Mutating a nanobody against a DUF2283 protein

The target is a DUF2283 domain-containing protein from Oscillatoriales.

Target sequence: MEITVDNAVDAAYIRLSSSEIVDSETVSDDIIFDYDKDDRVIGVEVLRFSRQQLDNLLKTIPFESESQKSELINLWNFKRAIA

Starting nanobody, numbered sequentially: QVQLVESGGGLVQAGGSLRLSCAASGFSVRLFTVYWYRQAPGKEREWVAAIIASSDRTEYADSVKGRFTISRDNAKNTVYLQMNSLKPEDTAVYYCYVLSYREYWGQGTQVTVSA

In silico complex, binder last:
């Protein structure tokens, strides 16, 4: 898992998997899901990154495992601390 | 293979207009938020405009609001930046960029605005 932050636009990209992106959907004003060919969520674009609350993301993302969820929590907290 | 190619730059007098194009291959511009950045000589790269993935939502830096318009043509797989009321301060190399493919910047197109 990787999180890329662009401070100039206050946006982040969460890459959950290396699979190819074949579709996307705006699921809320600031959250876009990217899907692979099997309709798995493999990427998340987060707008207004500095204003987002981790708890809302954790409720929204359909994690494949608790390990994936824990990894996001750690990476997110790190990126917010250094943003 | 993901590729972005900017075009439409050139020399223009202050007050003039240009339309930049960002032609994409290897992905659909409908599916991704596309950003325009610019970099003037001796300055850091700065964000200019964005068109949000799977929507018509657009966002602009304060320095270009009311003068620049970003748009997307899904049939041509191309994003445009219409630049009106150009100023010498707009002189820069303009790049398009996609955050989900952060390693795939375009080559840039030079815009020069003469006084």
């Amino acid at each position: 898992m990787e999180i890329t932050v662009d401070n100039a636009v206050d946006a982040a990209y969460i890459r959950l998997s290396s699979s190819e992106i074949v579709d996307s959907e705006t699921v809320s004003d600031d959250i876009i899901f990217d899907y692979d060919k099997d309709d798995r969520v493999i990427g998340v674009e987060v707008l207004r990154f500095s204003r987002q609350q981790l708890d809302n993301l954790l409720k929204t993302i359909p994690f494949e495992s608790e390990s994936q969820k824990s990894e996001l929590i750690n990476l997110w907290n790190f990126k917010r601390a250094i943003a | 293979q993901v590729q972005l190619v900017e075009s439409g730059g050139g020399l223009v007098q202050a007050g003039g207009s240009l339309r930049l194009s960002c032609a994409a291959s290897g992905f659909s511009v409908r599916l991704f938020t596309v950003y325009w950045y610019r970099q003037a000589p001796g300055k850091e790269r700065e964000w200019v405009a964005a068109i949000i993935a799977s929507s018509d939502r657009t966002e602009y830096a304060d320095s270009v609001k009311g003068r620049f318009t970003i748009s997307r043509d899904n049939a041509k797989n191309t994003v445009y930046l219409q630049m009106n009321s150009l100023k010498p301060e707009d002189t820069a190399v303009y790049y398009c960029y996609v955050l989900s493919y952060r390693e795939y910047w375009g080559q840039g197109t030079q815009v020069t605005v003469s006084a």

Every structure here is computed, and every effect comes from comparing predicted interfaces rather than from measurement.

Q: Would mutating the binder from F to V at position 32 and L to Y at position 99 hurt binding? F32 in CDR1 rests on target I21, and L99 in CDR3 on target A11, A12 and Y13.

A: Yes, it is predicted to hurt badly, so the starting design remains the reference, the best so far. No reliable pose emerges. Tyrosine may crowd the target strand, and valine may fall short of I21.

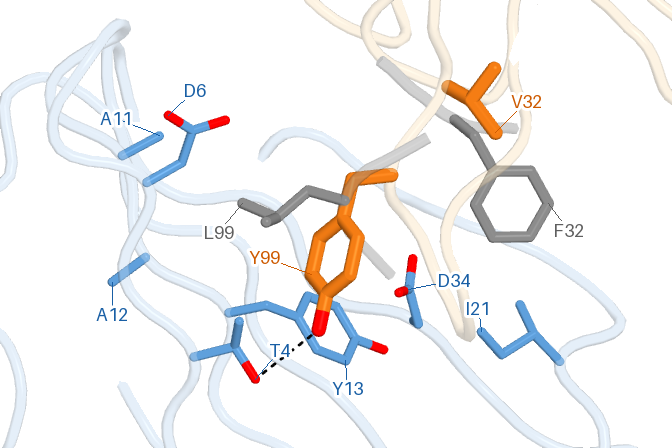
L to Y at position 99 and F to V at position 32, with old side chains gray, new ones orange and target residues, including Y13 and I21, blue. Here and below, any dashes link polar atoms that lie close in one sampled model; some don't hold up in repeat predictions, and the text doesn't count them.

Q: Do S to R at position 100 and Y to D at position 101 make a better binder? In CDR3, S100 touches target Y13 and makes a backbone hydrogen bond with R15, while Y101 grazes target R15 and I21.

A: No, it is predicted far worse. Its placement is uncertain, leaving the role of either new charge unclear.

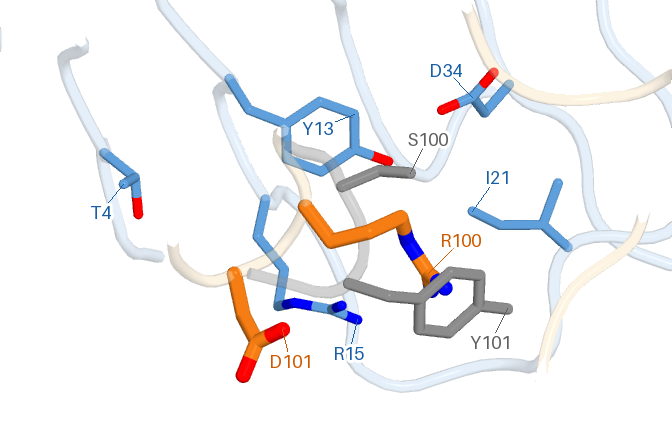
S to R at position 100 and Y to D at position 101, near target Y13 and R15.

Q: Is binding preserved with A to H at position 53 and L to K at position 99? A53 in CDR2 contacts target I32 and hydrogen-bonds through its backbone to T26; L99 covers target A11 to Y13.

A: No, predicted binding drops sharply, with no dependable pose. Lysine may bury a charge, and histidine may lack room.

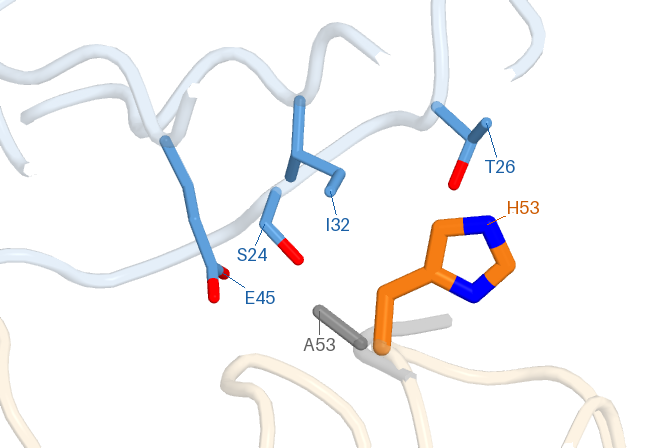
A to H at position 53, overlaid on the reference pose near target T26 and I32.

Q: Would E to V at position 59 and S to G at position 100 hurt? E59 in CDR2 forms a salt bridge with target R48, and S100 meets target Y13 and R15.

A: Yes, a large loss is predicted. The mutant cannot be placed confidently; valine cannot form a salt bridge, and glycine may loosen CDR3.

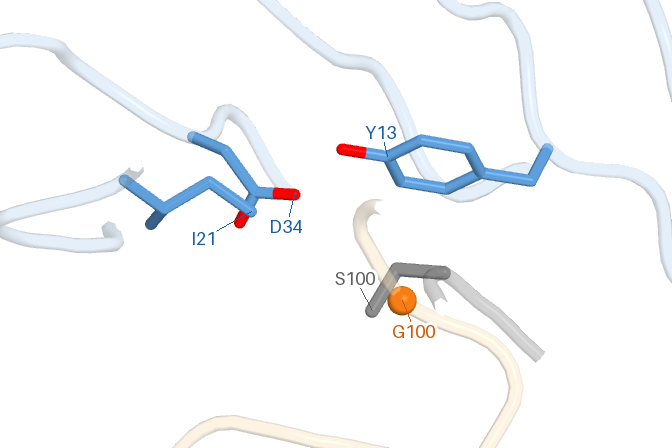
S to G at position 100, near target Y13 and I21.

Q: Is the binder better with R to H at position 57, S to G at position 100 and R to W at position 102? R57 in CDR2 bonds to target D29 and D30, while S100 and R102 touch target Y13 and T4 respectively.

A: No, it is predicted much worse, with unresolved contacts. Shorter, mostly neutral histidine may suit that acidic loop poorly.

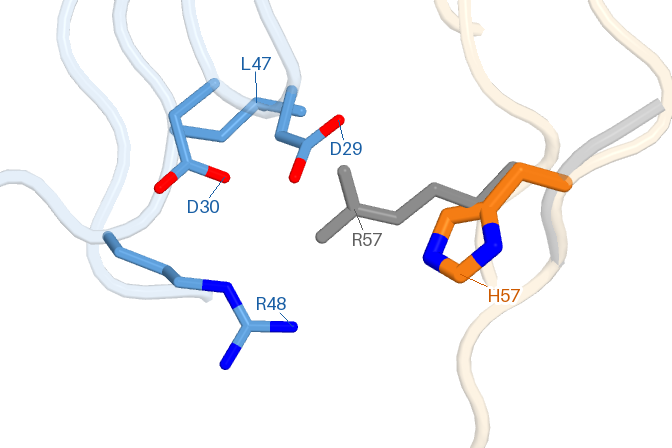
R to H at position 57, overlaid on the reference pose near target D29 and D30.

Q: Does binding survive F to N at position 32 and S to T at position 54? F32 lies against target I21, and S54 in CDR2 hydrogen-bonds to target S24.

A: No, it is predicted to fall steeply. No pose is convincing, but polar asparagine is plausibly a poor partner for isoleucine.

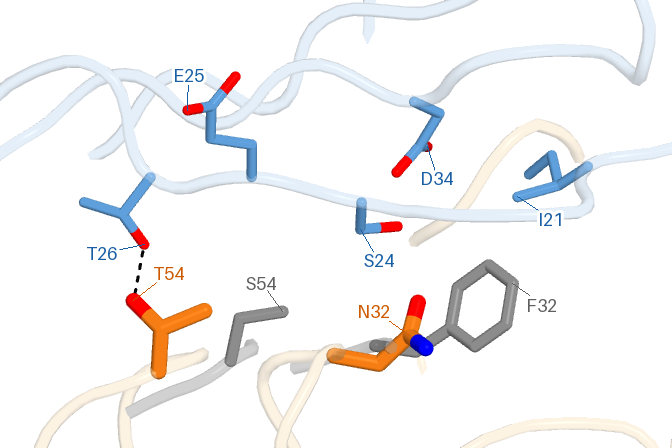
S to T at position 54 and F to N at position 32, near target S24 and I21.

Q: Would F to D at position 32 and I to V at position 52 weaken binding? F32 contacts target I21, and I52 in CDR2 contacts target L47.

A: Yes, it is predicted to weaken. The pose is uncertain, though both mutations remove nonpolar surface that probably helps cover these target residues.

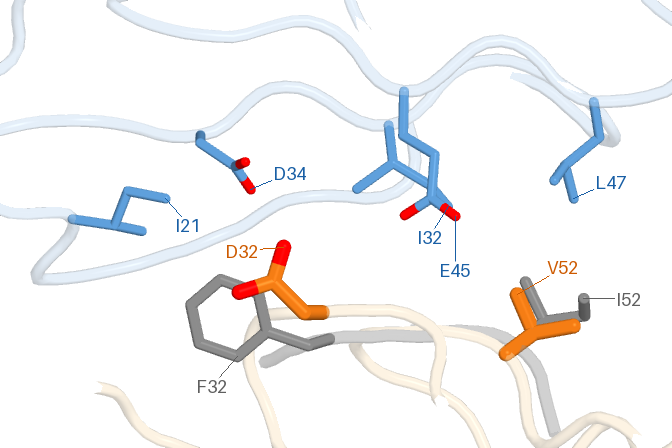
F to D at position 32 and I to V at position 52, near target I21 and L47.

Q: Do T to D at position 33, S to R at position 54 and R to K at position 102 improve the binder? T33 in CDR1 and S54 hydrogen-bond to target E45 and S24 respectively; R102 touches target T4.

A: No, the prediction is far worse, without a trustworthy pose. Aspartate beside target E45 may turn a hydrogen bond into repulsion.

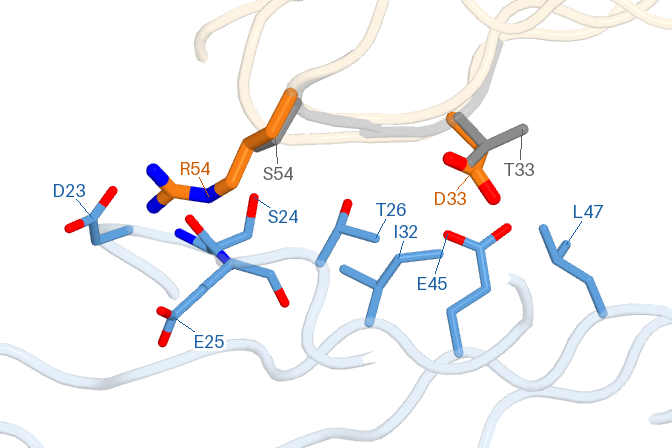
S to R at position 54 and T to D at position 33, overlaid on the reference pose near target S24 and E45.

Q: Is binding preserved with L to T at position 31 and S to L at position 54? L31 in CDR1 lies along target D23 and S24, and both its backbone and binder S54 hydrogen-bond to S24.

A: No, predicted binding is greatly reduced. The new contacts are unclear; lost packing or hydrogen bonding could be responsible.

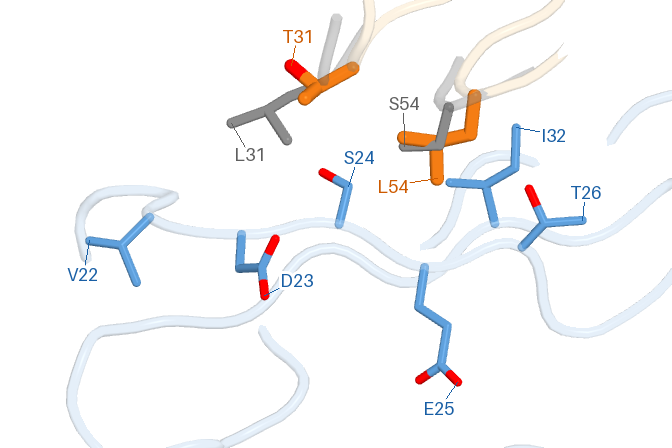
S to L at position 54 and L to T at position 31, near target D23 and S24.

Q: Would S to T at position 28 and E to P at position 103 hurt? Neither S28 in CDR1 nor E103 in CDR3 steadily touches the target.

A: No, they are predicted to help, and this mutant becomes the reference. P103 grazes target T4, while T28 makes no steady contact. Binder R57 shifts its salt bridge from target D30 to D29, and framework residues Y37 and W47 lose a hydrogen bond to target D6 and packing on V9. These contacts hardly explain the gain; proline may steady CDR3.

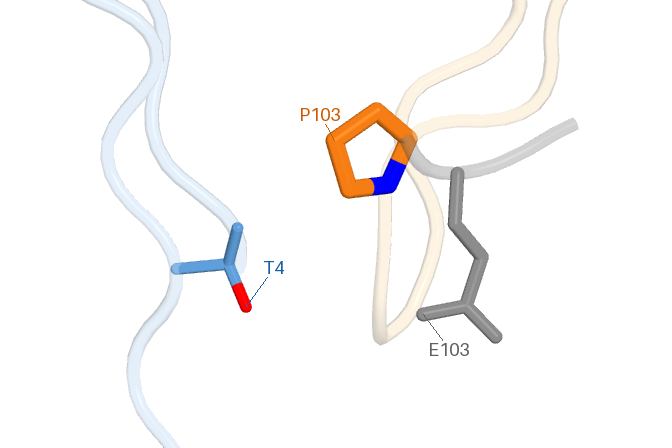
E to P at position 103 near target T4, with the old binder overlaid on the new pose.

Q: Is the binder better with S to D at position 54, R to S at position 57 and Y to K at position 101? S54 bonds to target S24, R57 pairs with target D29, and Y101 now contacts target T4, Y13 and R15.

A: No, it is predicted far worse and finds no reliable pose. A more negative CDR2 may repel this acidic stretch of the target.

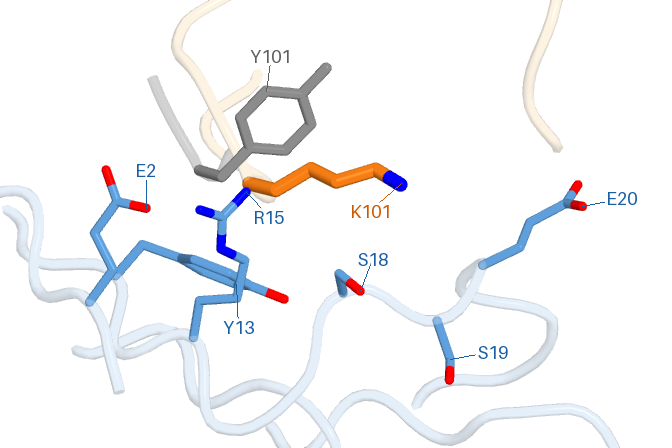
Y to K at position 101, near target Y13 and R15.

Q: Does binding hold with S to E at position 54, L to A at position 99 and S to D at position 100? S54 meets target S24, L99 covers target A11 to Y13, and S100 brushes Y13.

A: No, a large drop is predicted, with no settled pose. Alanine probably leaves a gap, and two added acids may suit an acidic target poorly.

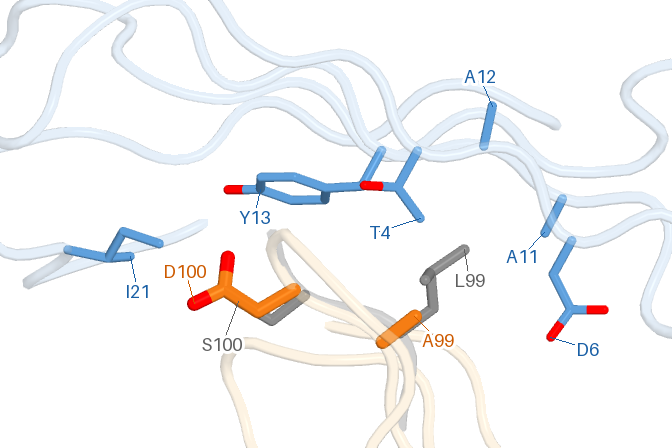
L to A at position 99 and S to D at position 100, overlaid on the reference pose near target A11 and Y13.

Q: Would A to S at position 53, S to L at position 54 and R to G at position 102 hurt? A53 contacts target T26 and I32, S54 bonds to the backbone of target S24, and R102 skims target T4.

A: No, binding is predicted to improve, and all three join the reference. L54 lies against target S24 and E25, S53 lightly meets target T26, I32 and E45, and G102 has no steady contact. Binder Y37 and W47 recover their lost contacts, although R30 loses its salt bridge to target D23. Leucine's broader packing may help, but it also appeared in a losing mutant with T31, so context seems to matter.

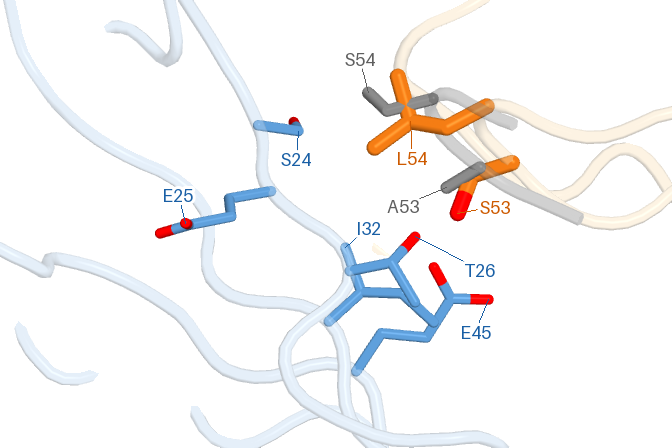
S to L at position 54 and A to S at position 53, near target S24, E25 and T26.

Q: Do T to Q at position 33 and S to D at position 100 make a better binder? T33 hydrogen-bonds to target E45, and S100 rests on target Y13.

A: No, it is predicted much worse. Its placement is doubtful; glutamine may be too long to reproduce threonine's bond.

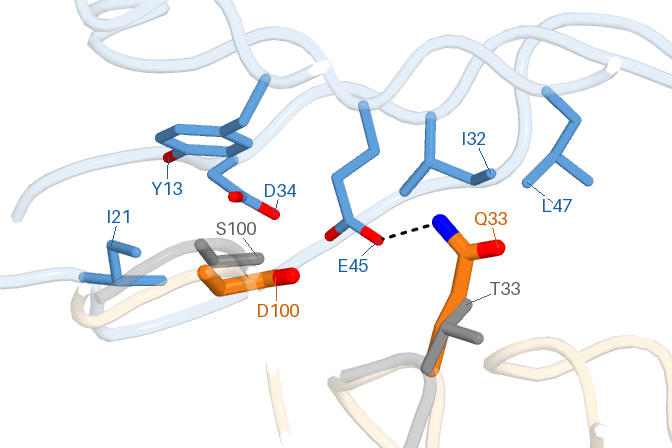
S to D at position 100 and T to Q at position 33, near target Y13 and E45.

Q: Is binding preserved with L to G at position 99 and Y to H at position 101? L99 now spans target T4, D6 and A11 to Y13, while Y101 leans on target I21.

A: No, predicted binding falls heavily, with no credible pose. Glycine probably leaves leucine's broad patch uncovered.

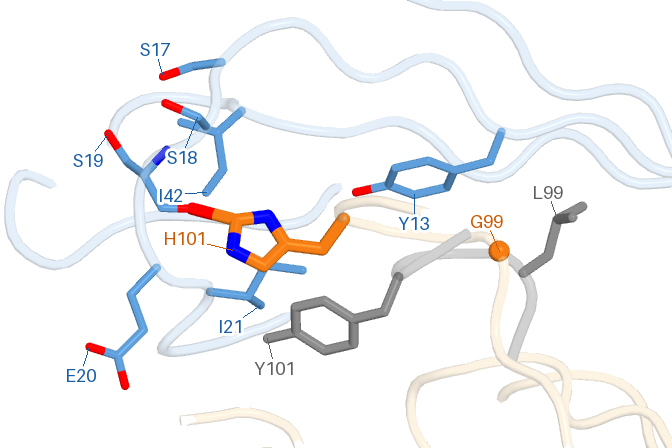
Y to H at position 101 and L to G at position 99, near target Y13 and I21.

Q: Would L to A at position 54, S to R at position 100 and Y to D at position 101 hurt? L54 covers target S24 and E25, while S100 and Y101 touch target Y13 and I21 respectively.

A: Yes, they are predicted to hurt badly. R100 and D101 form salt bridges with target D34 and R15, but A54 reaches only S24. Binder F32 leaves target I21, and L31 loses its backbone bond to S24. The new charge pairs apparently cannot repay those losses.

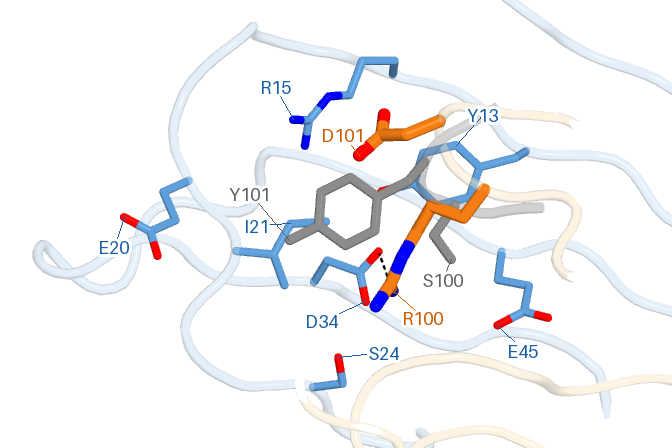
S to R at position 100 and Y to D at position 101, near target D34 and R15.

Q: Is the binder better with S to F at position 53, L to Q at position 99 and S to F at position 100? S53 grazes target T26, I32 and E45, L99 spans its patch around target A11, and S100 touches target Y13.

A: No, it is predicted far worse, with uncertain contacts. The rings may crowd both serine sites, while glutamine makes a packing position polar.

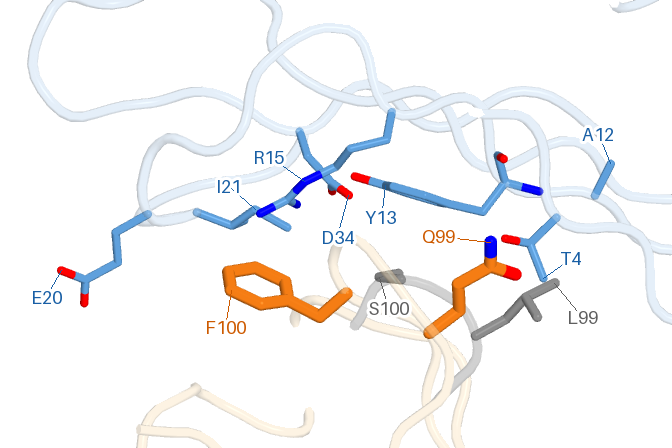
L to Q at position 99 and S to F at position 100, overlaid on the reference pose near target A12 and Y13.

Q: Does binding survive I to L at position 52 and L to R at position 54? I52 sits against target L47, and L54 against target S24 and E25.

A: No, predicted binding is reduced, and the pose changes. L52 moves onto target S24 and E25, while R54 forms a salt bridge with target E20 and contacts I21 and V22. Arginine may draw the binder into a poorer overall fit.

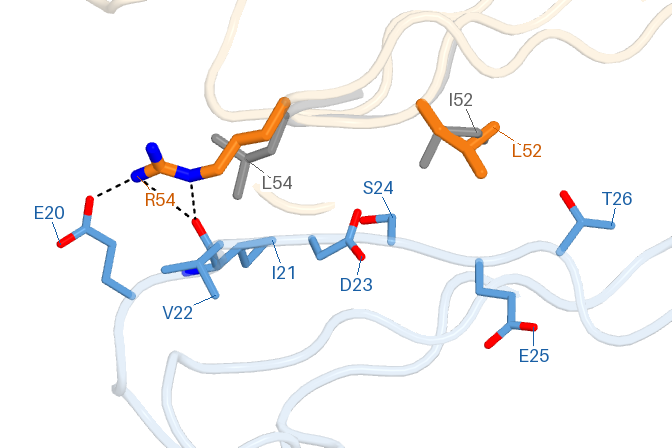
L to R at position 54 and I to L at position 52 near target E20 and S24, with the old binder overlaid on the new pose.

Q: Would Y to R at position 35 and Y to M at position 97 hurt? Y35 in CDR1 touches target V9, and Y97 in CDR3 hydrogen-bonds to target D6.

A: No, they are predicted to help, and both enter the reference. R35 still contacts V9, while M97 only brushes D6. Binder L31 gains target V22, and G102 makes a backbone hydrogen bond to target T4. Arginine may complement the acidic surroundings, though neither mutation is tested alone.

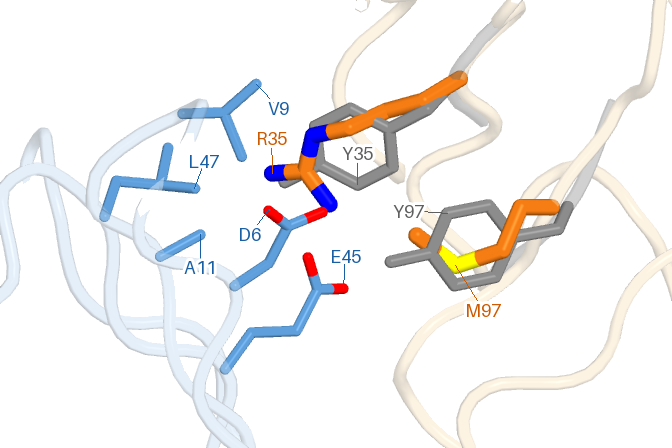
Y to R at position 35 and Y to M at position 97, near target D6 and V9.

This mutant is the best overall, predicted to bind far better than the start: QVQLVESGGGLVQAGGSLRLSCAASGFTVRLFTVRWYRQAPGKEREWVAAIISLSDRTEYADSVKGRFTISRDNAKNTVYLQMNSLKPEDTAVYYCMVLSYGPYWGQGTQVTVSA

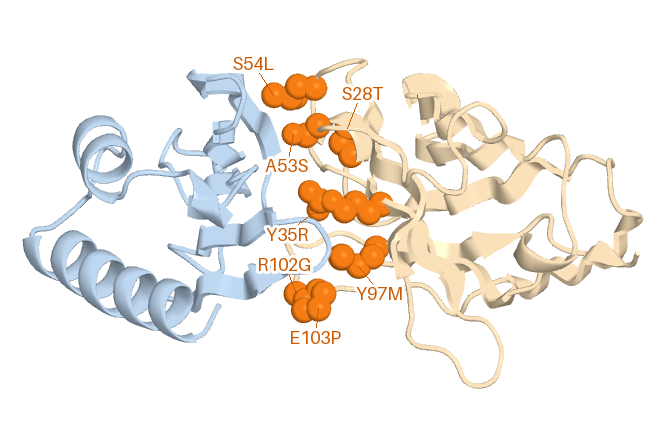
The final complex, with the target pale blue, the binder pale orange and side chains that differ from the start as orange spheres.

Against this target, the predictions favor nonpolar packing: binder L99 across target A11 to Y13, F32 and Y101 on target I21, L31 and L54 along target V22 to E25, I52 on target L47, and W47 on target V9, beside binder R35. They also favor hydrogen bonds from the short hydroxyl side chains of binder T33 and S53 to target E45, from Y37 to target D6, and from R57 to the backbone of target D29. CDR3 fares best with small S100 and G102 followed by P103.

Because mutations always come in groups, these preferences are inferences. The predictions argue against replacing binder L99 or F32, placing bulky residues at binder positions 53 or 100, adding acids at 33, 54 or 100, and trading established packing for new salt bridges.